Designing a minibinder against a TY-Chap central domain

The binder covered a mixed surface on a TY-Chap central domain-containing protein from Myxococcota: the N-terminal tail, one face of the helix that follows it, an acidic loop and parts of nearby strands.

Target sequence: MTLFDDGREANIKSTIAMVEDVLHELGHEVAASRSEPSDGEQRAWQVEHGSATVRIGMGERGGVSNLRVVSTVMTLDPSAEVVALLRRLLELNRTTLRSAAFALEGDYVQIVAERPTLDLDRSEVLDLIRRIEKYADDLDDELVAQFGGKLGRI

Starting binder, 63 residues: SQAEMIASARKLKAAVAGSDNPEARAFAQRKLELANIEGQTEAQLDEYYDIGTDLRMYLQRNQ

The predicted pose of the binder on its target:
């Protein structure tokens, strides 16, 4: 099925297949992991790992295809000790997270990593997803317990 | 969920309704038909998502 020249789709389709192969290796049911894309995405997945929900999105932006992996560890609310939390998040970015970072999207505290898909290989996709799963699962309950807010994306 | 699949297919069908490309309109209709099947096979789900990928690329590149 093509609405385009086949050559323009090759990298996107090979990346989709690679993500799904990696999700299977990580123990996820691929059909159940597929999710409806949001604005700017052409394909998306969502998986659970321990307490963490991890969303994987692929989208083309300015002619560049990117794979983005995000887990929302906390939603801020009036209970949150925001100044202390932000200091801790920056410290964790420096000391603990590798090739990933804490970030804010509105009231959502997220762990995010993003890669262009050009020259992306399977081991890099595996490492990207596994790393976000582990960081989010390891840290989400601890941060809420210490600083308030609500676990996950509310 | 099947409700989310149907809503997504309807949104894409609305987005291509004004398109001069009859293949895009036909693919959007097919995606909606696939979303409405109870107990979709793996092949039907694969087709549902592949159509979505192609339509979203089409819309992004033709706006």

The binder had three helices, and the third made most of the contacts. All structures and binding effects were computed, and none was measured. Each variant was made from, and compared with, the best design so far, called the template.

1. Changing Q to S at position 60, in helix 3, had a neutral predicted effect. Glutamine had hydrogen-bonded to the backbone of target E60, whereas the shorter serine only grazed target Q42 and E60. That bond seemed dispensable, and the starting design remained the template.

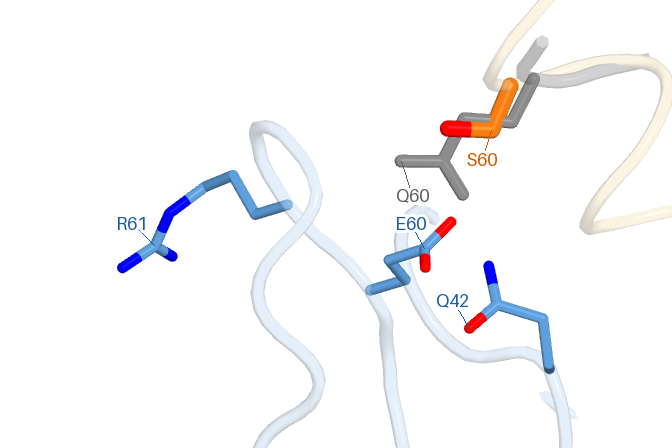
Q to S at position 60 near target Q42, E60 and R61, with the old side chain gray, the new one orange and target residues blue. Here and below, any dashes link polar atoms that lie close in one sampled model; the text goes by what most predictions agree on, which may be fewer bonds.

2. For A to K at position 14 with Y to W at position 49, the predicted effect was positive. Position 14, in helix 1, made no steady contact before or after. In helix 3, tyrosine had rested on target R34 and R43, while tryptophan lay along R34, S35 and E36. Its broader ring probably suited this loop, though the changes were not tested separately. Both entered the template.

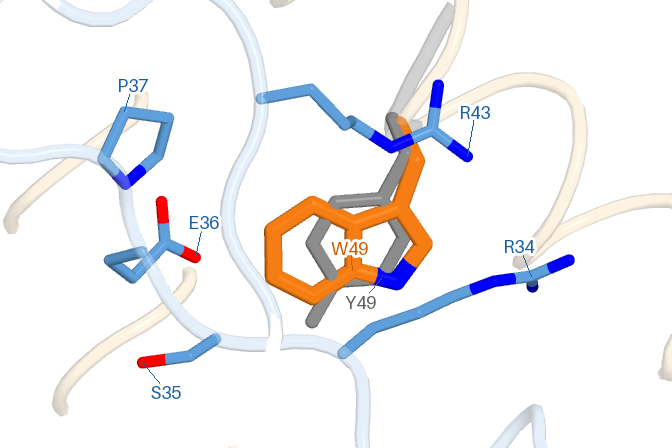
Y to W at position 49, with target R34, S35, E36, P37 and R43.

3. E to S at position 23 and Y to K at position 48 gave a strongly negative predicted effect. The variant could not be placed reliably on the target. Binder E23, in helix 2, had only brushed the tail, but Y48, in helix 3, had hydrogen-bonded to target E36. Losing the tyrosine was the likelier cause.

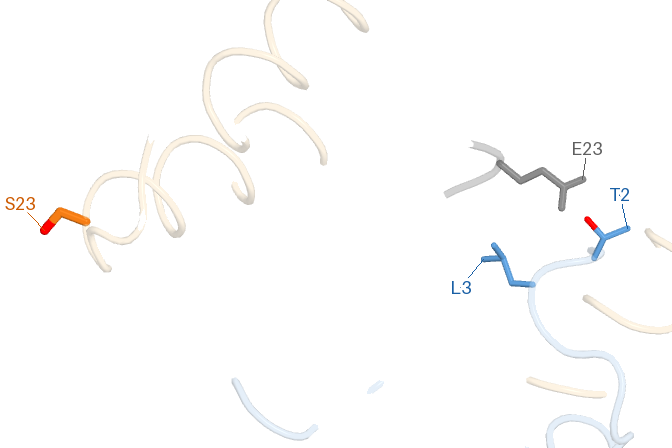
E to S at position 23, overlaid on the template's pose, with target T2 and L3.

4. F to N at position 27 and R to E at position 56 were together predicted to be neutral, and were not kept. Asparagine, in helix 2, gave up the ring's packing on target M1 and L3. Glutamate, in helix 3, lost the salt bridge to target E36 but still lay against P37 and Q42. New contacts from binder Q60 to target G40 and Q42 may have compensated.

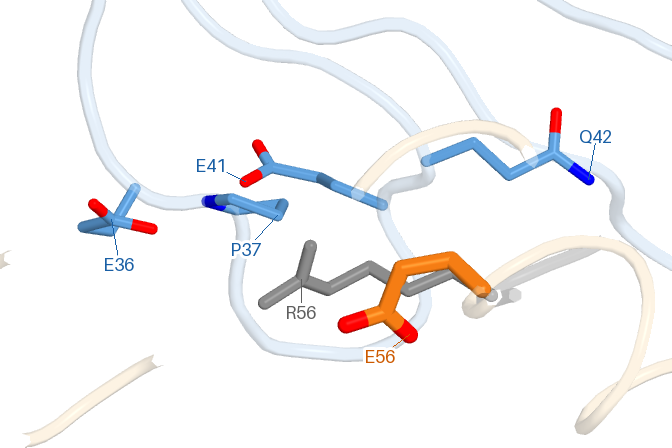
R to E at position 56, with target E36, P37, E41 and Q42.

5. The predicted effect of E to D at position 4 was negligible. This helix 1 change kept the negative charge, and both side chains only skimmed target E36. The template stayed as it was.

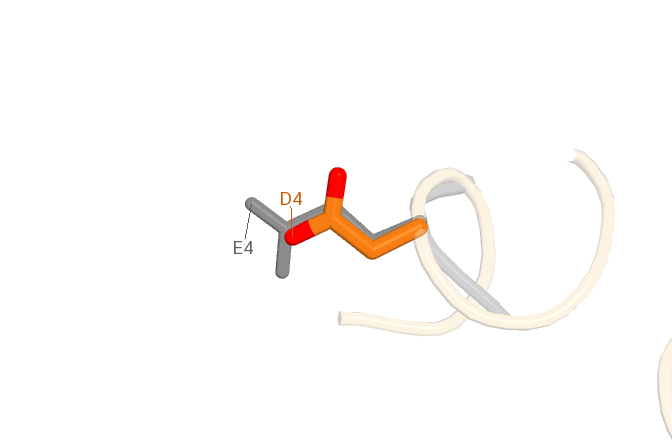
E to D at position 4, with no target residue close enough to draw.

6. Combining F to L at position 27 with W to Y at position 49 had a negative predicted effect. Leucine kept contact with target L3 but lost M1. Tyrosine returned to target R34 and R43, leaving S35 and E36. Although binder E23 gained hydrogen bonds to the tail's backbone, these apparently did not make up for the lost packing.

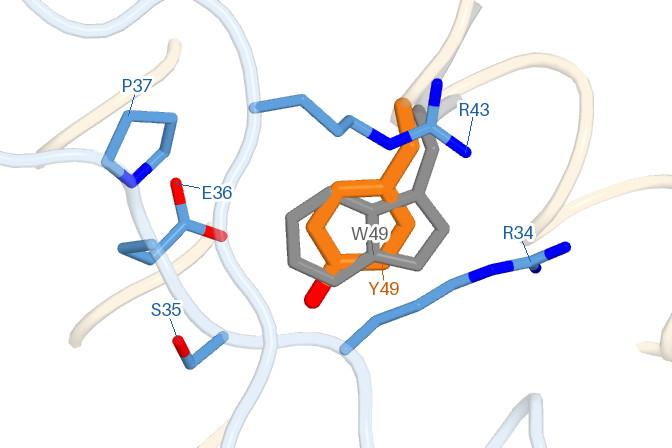
W to Y at position 49, with target R34, S35, E36, P37 and R43.

7. With S to T at position 8 and F to E at position 27, the predicted effect was sharply negative. No dependable binding arrangement emerged. Binder S8, in helix 1, had hydrogen-bonded to target E36, and threonine's extra methyl may have crowded that site. Alternatively, a charge may have been unwelcome beside the nonpolar target M1 and L3.

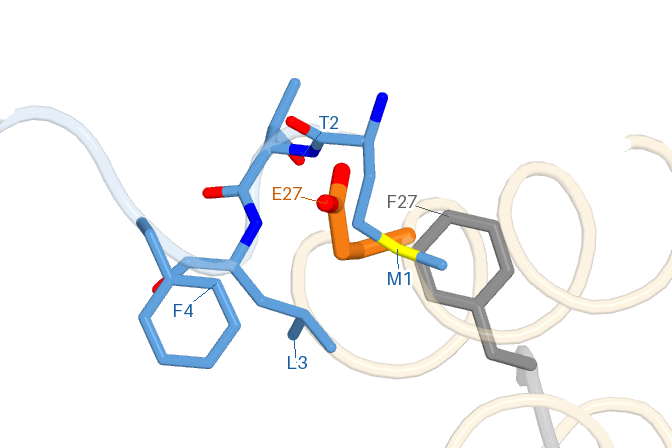
F to E at position 27, overlaid on the template's pose, with target M1, T2, L3 and F4.

8. This variant combined E to D at position 4, F to M at position 27, Q to S at position 60 and R to Q at position 61, and its predicted effect was positive. Binder D4 stayed peripheral and M27 made no steady contact, but S60 hydrogen-bonded to target R8 and E60. At position 61 in helix 3, arginine had put a positive charge beside target R8, whereas glutamine hydrogen-bonded to it. Binder M57 also reached target R8, and binder K11 paired with target D39.

The changes at 4 and 60 had been neutral alone, so relief of charge repulsion at 61 was a plausible, unproven explanation. All four were carried forward.

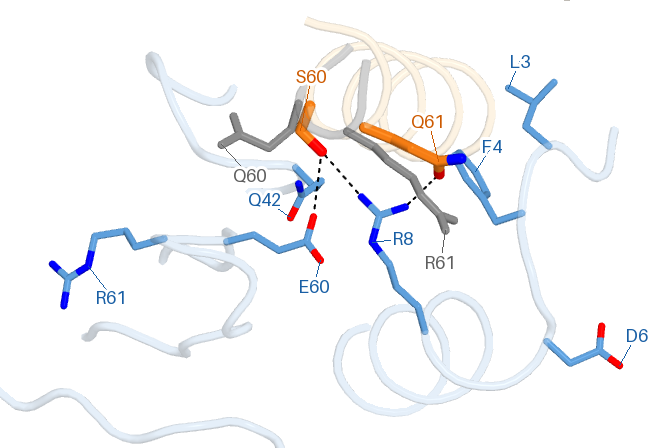
R to Q at position 61 and Q to S at position 60, with target L3, F4, D6, R8, Q42, E60 and R61.

9. A large negative effect was predicted for D to H at position 46 with D to F at position 54. These helix 3 aspartates had formed salt bridges with target R34 and K13, respectively. Histidine made only glancing contact, phenylalanine packed on target E9 and K13, and the binder shifted, losing its link to target D39. The two charge pairs may have held the helix in register.

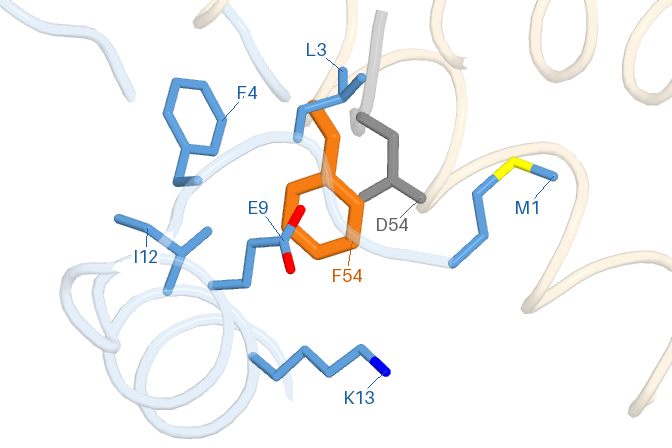
D to F at position 54, with target M1, L3, F4, E9, I12 and K13.

10. D to N at position 50, also in helix 3, was neutral in the prediction and was not retained. The uncharged amide lost the salt bridge to target R43, while binder D54 and Q61 gained contacts with the tail. This charge pair appeared expendable.

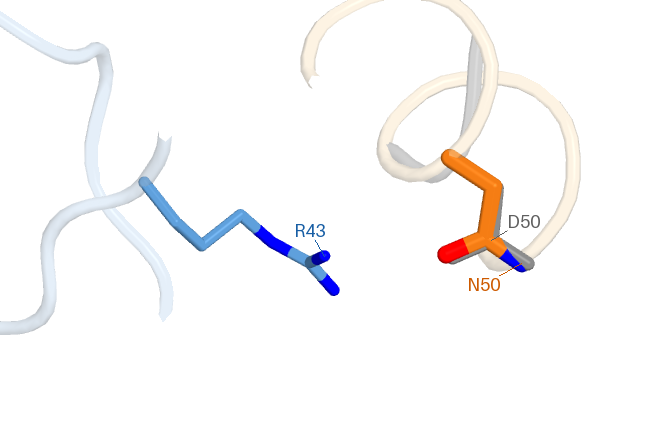
D to N at position 50, with target R43.

11. Replacing M with L at position 27 had no appreciable predicted effect. Methionine had lacked a steady contact, and leucine just reached target L3. Either nonpolar side chain seemed acceptable, and methionine stayed.

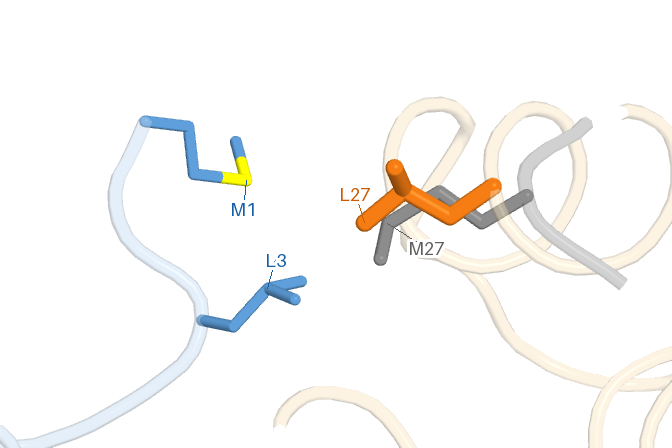
M to L at position 27, with target M1 and L3.

12. For D to H at position 4 with R to V at position 56, the predicted effect was strongly negative. Position 4 remained marginal. Valine packed on target G40 and Q42 but lost P37, and binder Y48 lost its packing on target E36. Since glutamate had been tolerated at 56 in variant 4, length may have mattered more than charge, although the histidine could also have contributed.

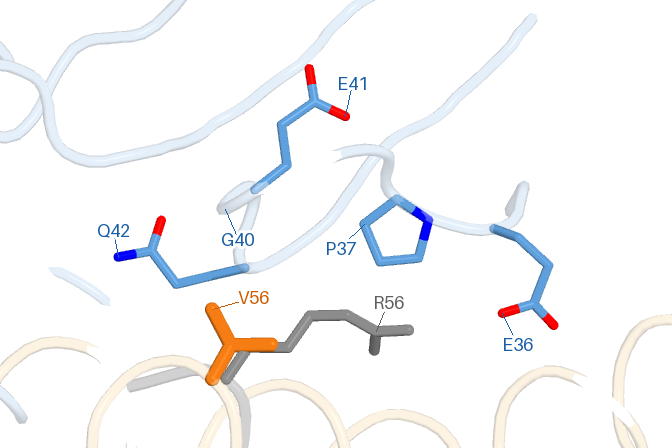
R to V at position 56, with target E36, P37, G40, E41 and Q42.

13. K to Y at position 31, in helix 2, produced a positive predicted effect. Lysine had made no steady contact and tyrosine only grazed target E36, so direct contacts did not explain the gain. Elsewhere, binder D54 gained packing on target F4 and binder Q61 bonded to the backbone of target L3, but both contacts had also appeared in neutral variants. This variant became the template.

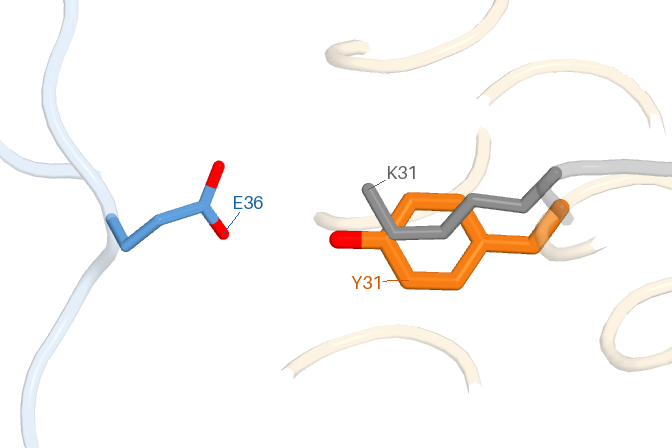
K to Y at position 31, with target E36.

14. D to R at position 4, M to L at position 5, W to Y at position 49 and T to S at position 53 had a markedly negative predicted effect. The two helix 1 positions hardly met the target, while binder S53, in helix 3, packed on target Q42 and R43. Tyrosine kept only target R34 of the four residues tryptophan had covered, and binder Y48 lost its hydrogen bond to target E36. A looser hold on the loop was one possible cause.

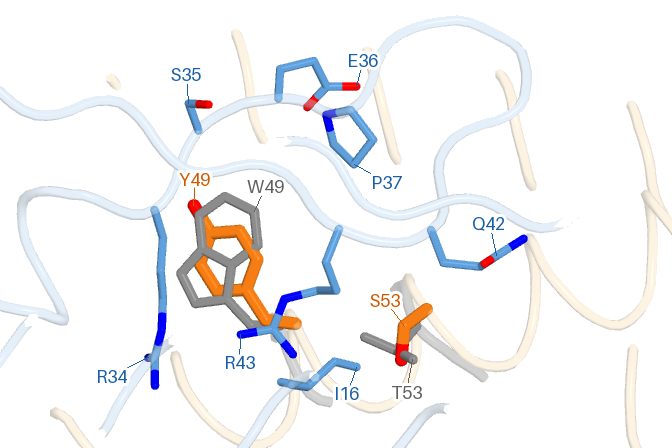
W to Y at position 49 and T to S at position 53, with target I16, R34, S35, E36, P37, Q42 and R43.

15. The predicted effect of M to F at position 27 with D to S at position 54 was negative. In this template methionine had packed on target M1 and L3, and phenylalanine kept only L3. Serine replaced a repulsion from target E9 with a hydrogen bond, but lost the K13 salt bridge and the packing on M1 and F4. As in variant 9, aspartate's contacts may have outweighed its unfavorable neighbor.

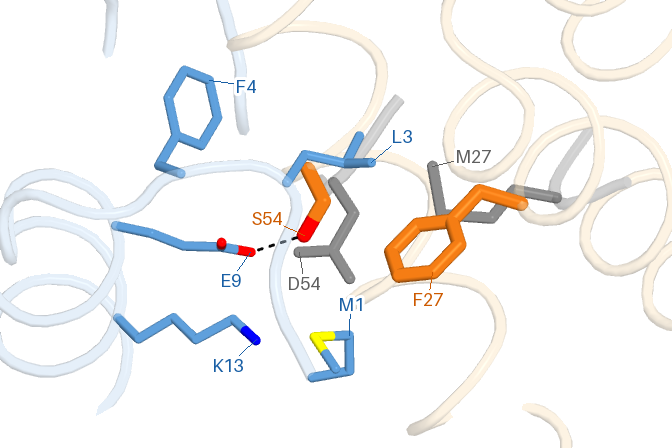
D to S at position 54 and M to F at position 27, with target M1, L3, F4, E9 and K13.

16. D to H at position 4 with W to Q at position 49 was predicted to have a large negative effect. Histidine again made little contact. Glutamine hydrogen-bonded to target R43 but left S35 and E36 uncovered, and binder R56 lost its salt bridge to target E36. Losing the ring was a likely cause, although every variant without an acid at position 4 had also fared poorly.

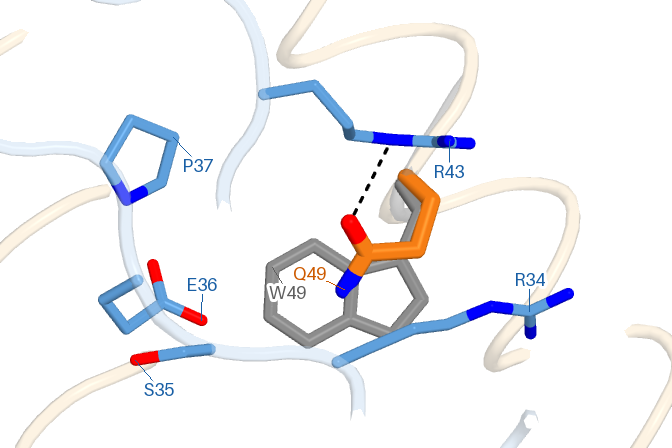
W to Q at position 49, with target R34, S35, E36, P37 and R43.

The best design overall was variant 13, with a confidently modelled interface and a large positive predicted effect relative to the start. Its changed residues were D4, K14, M27, Y31, W49, S60 and Q61.

Final binder: SQADMIASARKLKKAVAGSDNPEARAMAQRYLELANIEGQTEAQLDEYWDIGTDLRMYLSQNQ

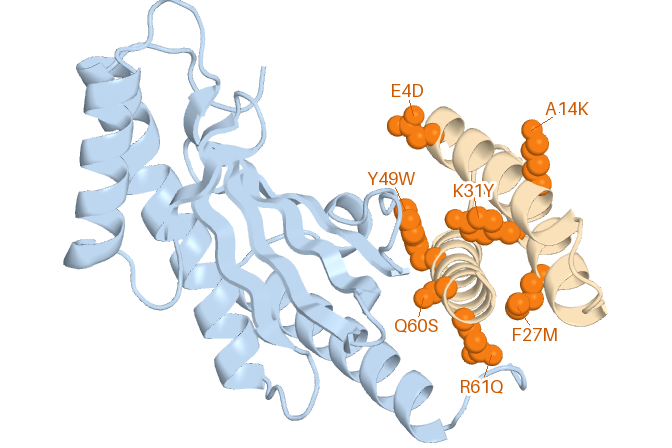
The final complex, with the target pale blue, the binder pale orange and side chains that differ from the start as orange spheres.

The predictions favored a binder that held the target's loop with tryptophan at 49, hydrogen bonds from S8 and Y48 to target E36, and a long side chain at 56. They favored acids at 46 and 54 facing target R34 and K13, and neutral polar residues at 60 and 61 near target E60 and R8. Binder M57 and Y58, never varied, supplied nonpolar packing on target F4. Methionine or leucine suited position 27, and tyrosine at 31 helped for unclear reasons.

The predictions argued against smaller residues at 49, valine at 56, lysine at 48, glutamate at 27, a positive charge beside target R8, and removing the acids at 4, 46 or 54. Those warnings came from combined changes, so they applied more firmly to the combinations than to any single residue.